# Designing a minibinder against a polyhydroxyalkanoic acid system protein

This site poses a problem of mixed chemistry: nonpolar side chains lie close to lysines, arginines and a glutamate, and a binder has to accommodate both kinds of surface. The target is a polyhydroxyalkanoic acid system protein from an Acidobacteriota bacterium, possibly a single domain of it, and the binder has 94 residues. Every structure and binding outcome described here is computed rather than measured.

Target sequence: MRIAVPHNTTKTKAHQVVDRKAQQLLGQFGDKADDVEHDWRGDTLYFKGKARGMSVGGTLEVTDAAVVIDVKLPLLAKPFESRIRQTVERELESLFKTA

Starting design: SSAALREVLKILRDFQRAYRRFREENPEVNAEDLIAALEIAFEFNKPDLLETYDFSEEELERMEELREKLIKALEGDEDLDFEEEEEEVEEEEQ

Predicted structure:
């Protein structure tokens, strides 16, 4: 599952916005997910987590123009991918709506 | 608002349809595991719903009731009757 959203700002600012949101999500869902890890390698955020035994992971790349997220969904989540995709896209667009 | 519960029903109907199609295509998949995945997918969508629509406390309770009804139906290898549930929501709007 791959989504690209323009950030309409600088790469540095977009990186900070994404990092703040990632930390916010960890606080919101910390009791519902286990083994949550995230790590920046340059402008790419690597993330993973586990909910009820299902592992989810992926990358979020901050480019000069856009944020590109690539989520590896487990097999059991695939049937529900269209709704998951819609939510991720709306959340990313919301992060940069004022730009 | 009246649109809030209609969207909940649309999501749950889509999830039931996806659940049935996936099981038909993958008959060896554990149904309980797939039901758990459905619940997680709904919980992932719930914050977006709460930001998009204005739910009353009664509507929040009804949303959880509808979610539980679907889960109970699927656990019993049955389908929830969305035509009946949609009619009830429409009547509440009037």
């Amino acid at each position: 599952m791959r989504i690209a959203v323009p950030h309409n700002t600088t790469k540095t600012k977009a990186h900070q916005v994404v990092d703040r949101k990632a930390q916010q999500l960890l606080g919101q869902f910390g009791d519902k997910a286990d083994d949550v890890e995230h790590d920046w390698r340059g402008d790419t955020l690597y993330f993973k987590g586990k909910a009820r035994g299902m592992s989810v992971g992926g990358t979020l790349e901050v480019t000069d123009a856009a944020v590109v997220i690539d989520v590896k969904l487990p097999l059991l989540a695939k049937p529900f991918e269209s709704r998951i995709r819609q939510t991720v896209e709306r959340e990313l667009e919301s992060l940069f709506k004022t730009a | 608002s009246s649109a809030a519960l209609r969207e909940v029903l649309k999501i749950l109907r889509d999830f039931q349809r996806a659940y049935r199609r996936f099981r038909e295509e993958n008959p060896e998949v554990n149904a309980e595991d797939l039901i758990a995945a459905l619940e997680i997918a709904f919980e992932f969508n719930k914050p977006d719903l709460l930001e998009t629509y204005d739910f009353s406390e009664e509507e929040l309770e009804r949303m959880e009731e509808l979610r539980e009804k679907l889960i109970k139906a699927l656990e019993g290898d049955e389908d929830l009757d969305f035509e009946e549930e949609e009619e009830e929501v429409e009547e509440e709007e009037q």

The binder's first helix lies against target L75, P79, F80 and R83. Its second helix also meets target F80 and extends across target R52, M54, L76, I84, T87 and V88. Each variant is made from the best design so far and compared with it. All changes are in the binder, and target residues are labelled as such.

## 1. F15->Y + L34->R

Variant F15->Y + L34->R shows a large loss in predicted affinity and is dropped. In the first helix, Y15 rests on target F80 and R83 as phenylalanine does. In the second, R34 gives up leucine's packing against target F80 and only grazes target L76. A charge probably suits this nonpolar patch poorly, though the added tyrosine hydroxyl may also contribute.

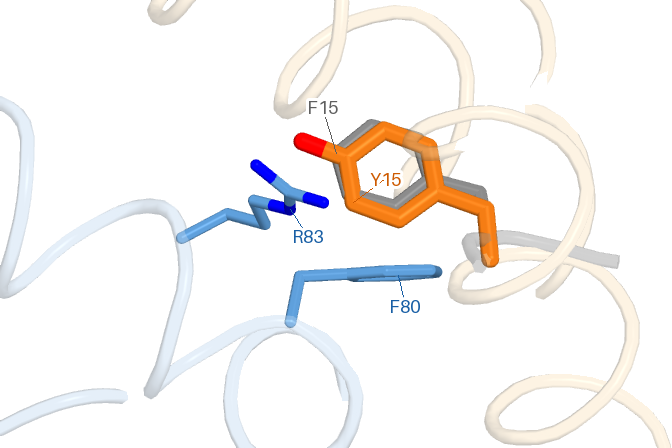
F15->Y beside target F80 and R83, with the old side chain gray, the new one orange and target residues blue. In every panel, a dashed line is a polar contact in that particular model; the text counts only contacts that most of the models share.

## 2. N45->S

Applied to the best design so far, N45->S favors predicted binding and is carried forward. In the second helix, asparagine lies against target R83 and hydrogen-bonds to target T87, whereas the smaller serine hardly reaches either. Binder D14 also loses its salt bridge to target R83. These reduced contacts do not explain the gain.

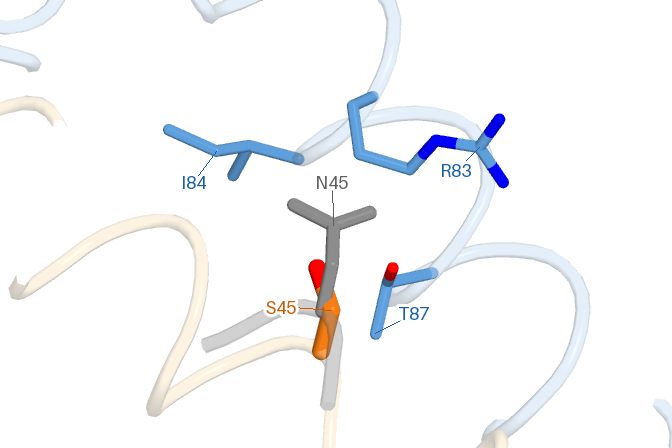
N45->S with target R83, I84 and T87.

## 3. F22->L + E43->D

With F22->L + E43->D, predicted binding suffers badly, and neither change is kept. F22 in the first helix covers target L75 and P79, while E43 in the second pairs with target K32. The variant cannot be placed reliably on the target, so its contacts are unknown. Both replacements are shorter, and lost reach at either position could be responsible.

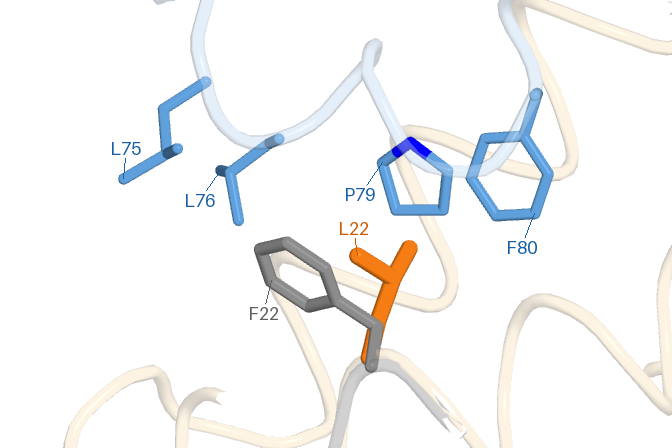
F22->L laid onto the earlier design's pose, near target L75, L76, P79 and F80.

## 4. L34->V + S45->D

Think of L34->V + S45->D as a major downgrade to predicted binding. Valine only brushes target L76 and F80, where leucine packs. D45 forms a salt bridge with target R83, but binder E7 loses its own to that arginine. Thinner nonpolar packing with a mere exchange of charge partners may explain the loss. L34 and S45 stay.

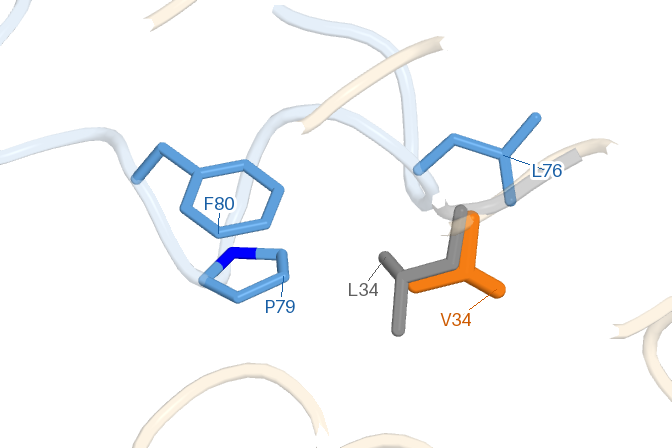
L34->V with target L76, P79 and F80.

## 5. L34->Y + L38->V

When L34->Y + L38->V is introduced, the modelled complex is far weaker, so both leucines remain. They sit a turn apart on the second helix and share target F80, with L34 also meeting target L76. No dependable binding arrangement emerges for the variant. Tyrosine may be too bulky or valine too short, but their effects cannot be separated.

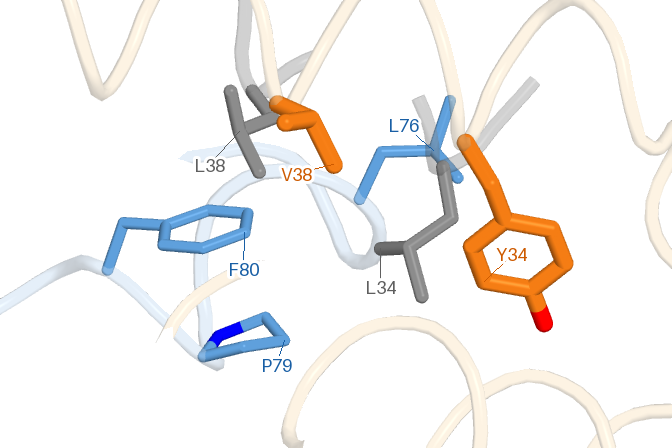
L34->Y + L38->V with target L76, P79 and F80.

## 6. E51->R

E51->R in the binder is predicted to be on par with the best design so far, and is not adopted. This second-helix glutamate sits near the like charge of target E91. Arginine makes a salt bridge there and a hydrogen bond to target S94, but approaches the positive target K21. Trading one repulsion for another may cancel the benefit.

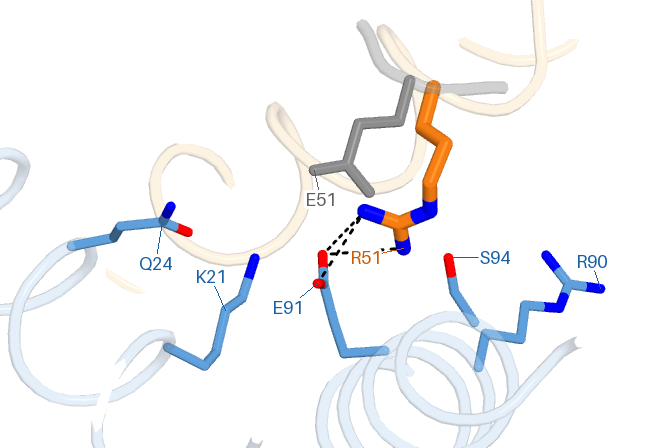
E51->R among target K21, Q24, R90, E91 and S94.

## 7. L38->M + I40->V

Variant L38->M + I40->V brings a gain in predicted affinity, and both changes are carried forward. Methionine retains leucine's contact with target F80. Nearby on the second helix, valine keeps isoleucine's contacts with target A51 and R52 and also meets target M54. A flexible chain and a smaller branched one may fit more closely while staying nonpolar, although neither is tested alone.

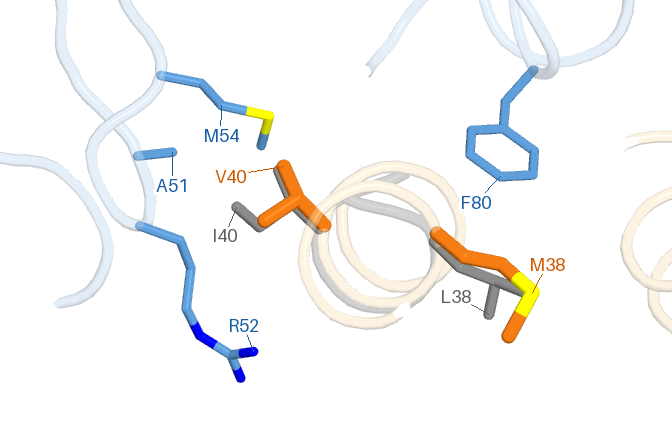
L38->M + I40->V with target A51, R52, M54 and F80.

## 8. D33->P + E39->D

Applied to the best design so far, D33->P + E39->D strongly disfavors predicted binding and is discarded. Proline settles against target L76, which D33 scarcely reaches, and D39 preserves the salt bridge to target R52. The contacts offer no clear cause. Proline may constrain the backbone early in the second helix, or the shorter acid may pair less comfortably.

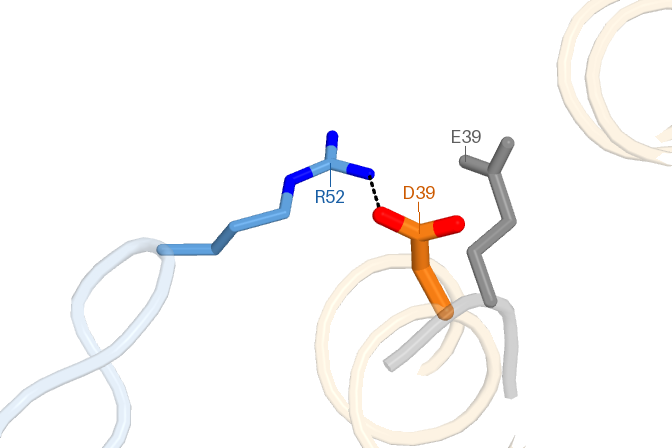
E39->D beside target R52.

## 9. P47->Q

With P47->Q, predicted binding suffers, so proline stays. P47 in the second helix rests against target Q28 and F29. Glutamine leaves them and hydrogen-bonds to target E91, while binder F44 loses contact with target V88 and binder E7 loses its salt bridge to target R83. The new polar bond apparently does not repay the lost packing.

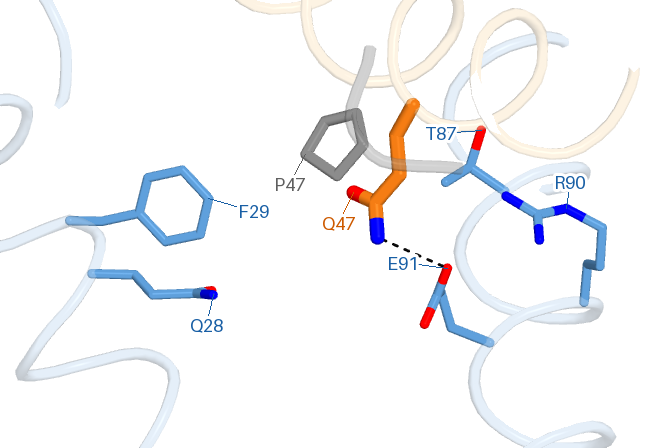
P47->Q with target Q28, F29, T87, R90 and E91.

## 10. L34->V + F44->E

Think of L34->V + F44->E as a severe downgrade to modelled binding. L34 covers target L76 and F80, and F44, further along the second helix, covers target I84, T87 and V88. The variant has no trustworthy placement and is dropped. Burying a carboxylate on that largely nonpolar surface should be costly, but V34 also appears in an earlier losing pair.

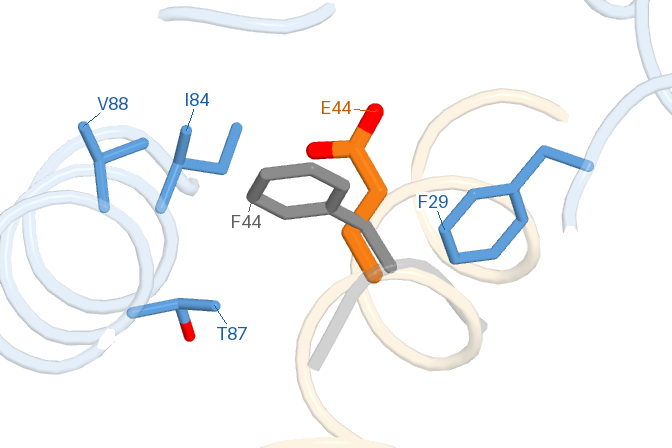
F44->E laid onto the earlier design's pose, near target F29, I84, T87 and V88.

## 11. D33->I + F44->I

When D33->I + F44->I is introduced, the predicted complex is much weaker, and the pair is set aside. I33 improves on aspartate's faint contact with target L76. I44, however, loses the ring's packing and only skims target F29 and T87, while binder F22 shifts from target L75 to L76. Position 44 seems to need size and shape as well as nonpolar character.

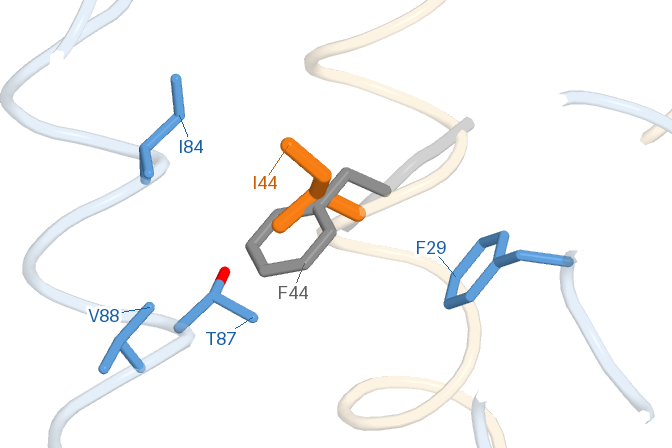
F44->I with target F29, I84, T87 and V88.

## 12. P47->Y + D48->S

P47->Y + D48->S gives a design predicted to bind better than the best so far, and both changes are carried forward. Tyrosine keeps proline's contacts with target Q28 and F29, extends to target L25 and E91, and hydrogen-bonds to target K21. Binder E51 gains a salt bridge with that lysine too.

Serine gives up aspartate's salt bridge to target R90 but replaces a like-charge approach to target E91 with a hydrogen bond. Broader packing, less repulsion and the removal of a helical proline could all contribute.

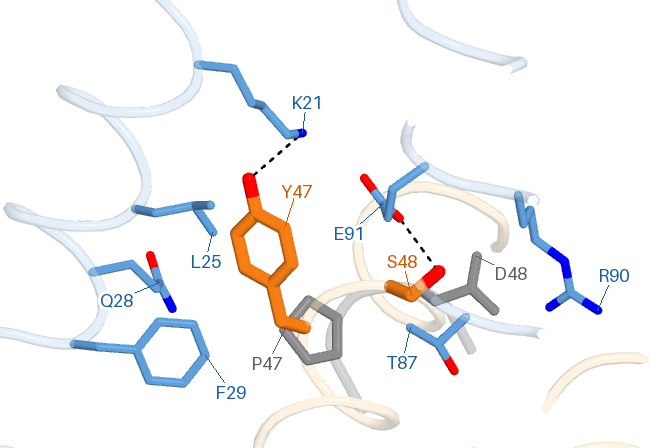
P47->Y + D48->S among target K21, L25, Q28, F29, R90 and E91.

## 13. D14->N + E51->D

Variant D14->N + E51->D shows a loss in computed affinity and is not kept. In the best design so far, first-helix D14 again pairs with target R83, whereas neutral asparagine finds no lasting contact. D51 loses glutamate's salt bridge to target K21 yet remains near the negative target E91. Either lost attraction could account for the result.

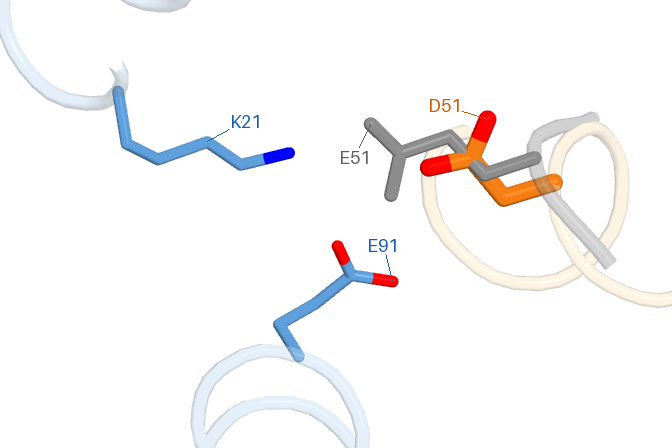
E51->D with target K21 and E91.

## 14. Y47->V

Applied to the best design so far, Y47->V is predicted to be roughly binding-neutral, so tyrosine stays. Valine holds on to target L25 and F29 but loses the ring's other contacts, including the hydrogen bond to target K21. Binder F44 gains target F29, and binder E43 touches target K32 without a salt bridge. Nonpolar contact may therefore be the useful part of position 47.

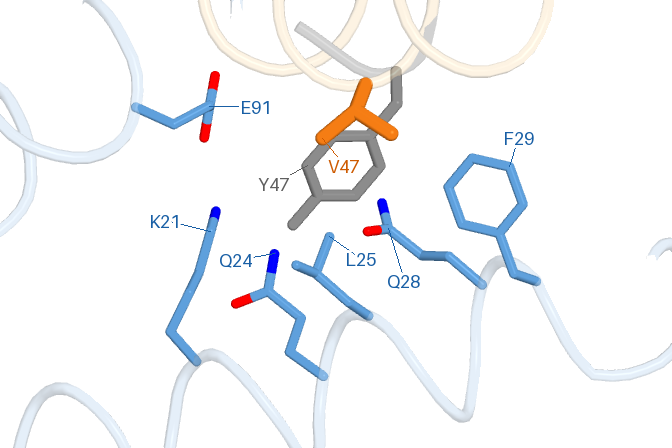
Y47->V among target K21, Q24, L25, Q28, F29 and E91.

## 15. F15->A + A18->Q

With F15->A + A18->Q, modelled binding suffers, and the first helix stays as it is. F15 lies across target F80 and R83, while alanine only just reaches the former. Q18 meets target P79 and F80 as A18 does, and binder E7 loses its pairing with target R83. Removing the ring is the likelier cause, though it is not isolated.

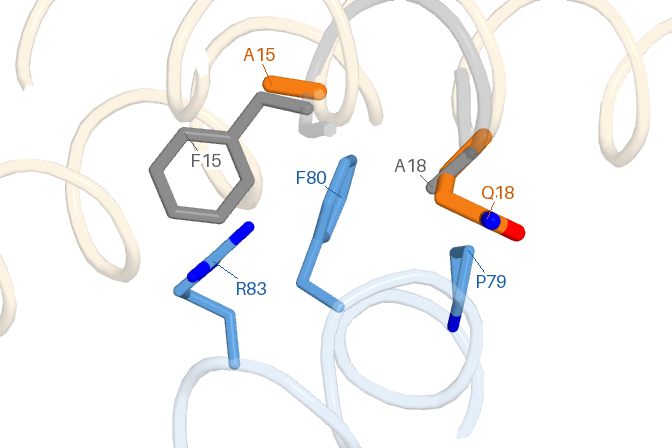
F15->A + A18->Q with target P79, F80 and R83.

## 16. K10->R + E43->M

Think of K10->R + E43->M as a large downgrade to expected binding. First-helix K10 hardly contacts target R83, but arginine brings a like charge close to it. Methionine lies against target F29 and K32 at the cost of glutamate's salt bridge to that lysine. Binder E7, F22 and F44 lose their links to target R83, L75 and T87, respectively. Poorer charge matching is a plausible cause, and neither change is kept.

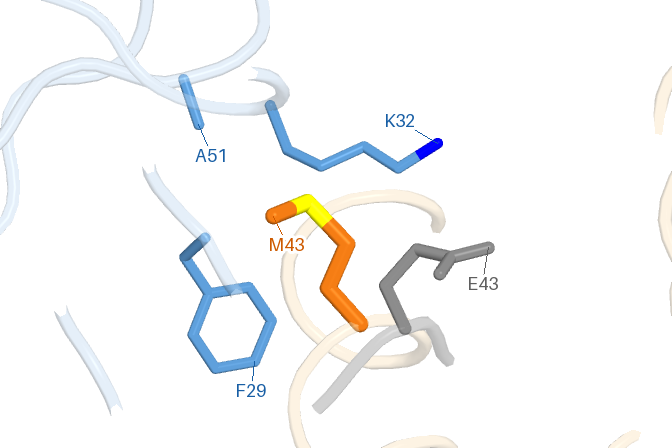
E43->M with target F29, K32 and A51.

## 17. F44->E + Y47->T

When F44->E + Y47->T is introduced, the computed complex is far weaker, and the variant is dropped. Glutamate abandons target I84 and V88 and merely grazes target T87. Threonine retains only target F29 from tyrosine's contacts, and binder S48 loses its hydrogen bond to target E91. Since valine is tolerated at 47, losing F44 probably matters more, although threonine's polarity could add to the cost.

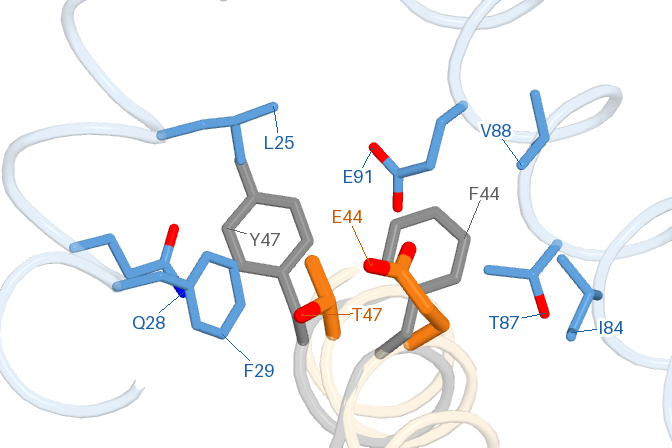
F44->E + Y47->T among target L25, Q28, F29, I84, T87, V88 and E91.

## 18. A37->R

A37->R gives a design predicted to bind far more poorly than the best so far, so alanine stays. This second-helix methyl group sits against target M54 and L76. Arginine keeps both and adds target A77 and F80, but binder E7 loses its salt bridge to target R83, and binder F22 and Y47 lose packing on target L75 and K21, respectively. A bulky, charged residue in this nonpolar spot appears to disturb the wider interface.

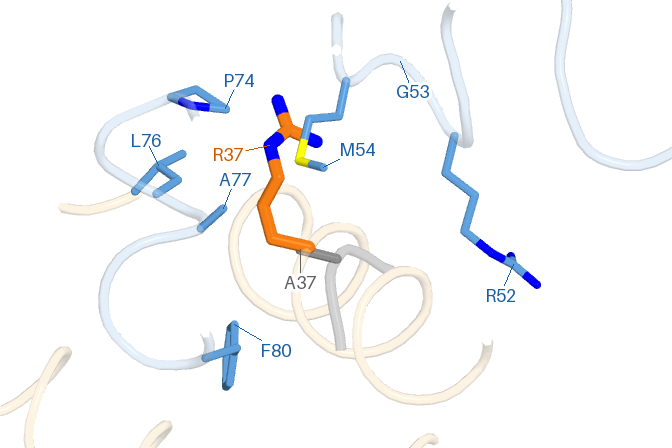
A37->R with target R52, M54, L76, A77 and F80.

## The resulting design and what the target wants

The best design overall is variant 12, which carries L38->M + I40->V + N45->S + P47->Y + D48->S. It is predicted to bind far better than the starting design, and its interface is modelled with confidence.

Final design: SSAALREVLKILRDFQRAYRRFREENPEVNAEDLIAAMEVAFEFSKYSLLETYDFSEEELERMEELREKLIKALEGDEDLDFEEEEEEVEEEEQ

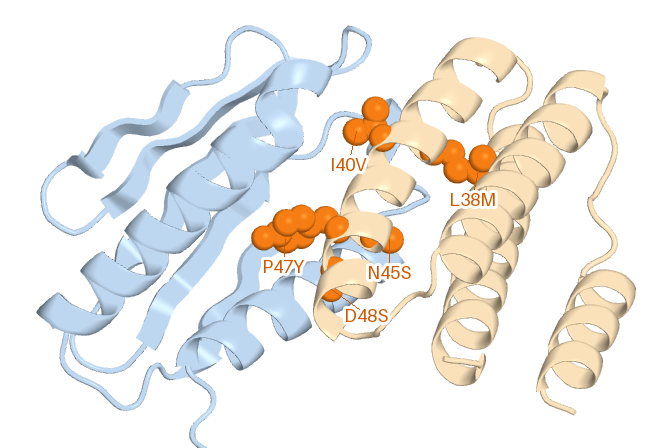
The whole final complex, with the target pale blue, the binder pale orange and side chains that differ from the start as orange spheres.

The predictions favor a closely fitted nonpolar core. Binder F15, A18, L34, M38 and A41 surround target F80, while binder F22 covers target L75 and P79. Compact side chains at 37 and 40 suit the surface around target M54, and phenylalanine at 44 suits target I84, T87 and V88. Position 47 accepts tyrosine or valine against target L25 and F29.

Around that core, the predictions favor serine over asparagine at 45, and serine at 48 in combination with the change at 47. They also favor keeping the acids that face basic residues: binder E7 and D14 at target R83, binder E39 at target R52, and binder E43 at target K32. Position 51, between opposite target charges, tolerates glutamate or arginine.

The clearest changes to avoid are arginine at 37 and glutamine at 47, each of which lowers predicted binding on its own. Paired changes argue, less directly, against replacing L34 or F44, removing the rings at 15 and 22, and shortening or neutralizing the acids that face target K21, K32, R52 and R83. Added contacts alone are a poor guide, so a new side chain is best judged by whether the rest of the modelled interface stays in place.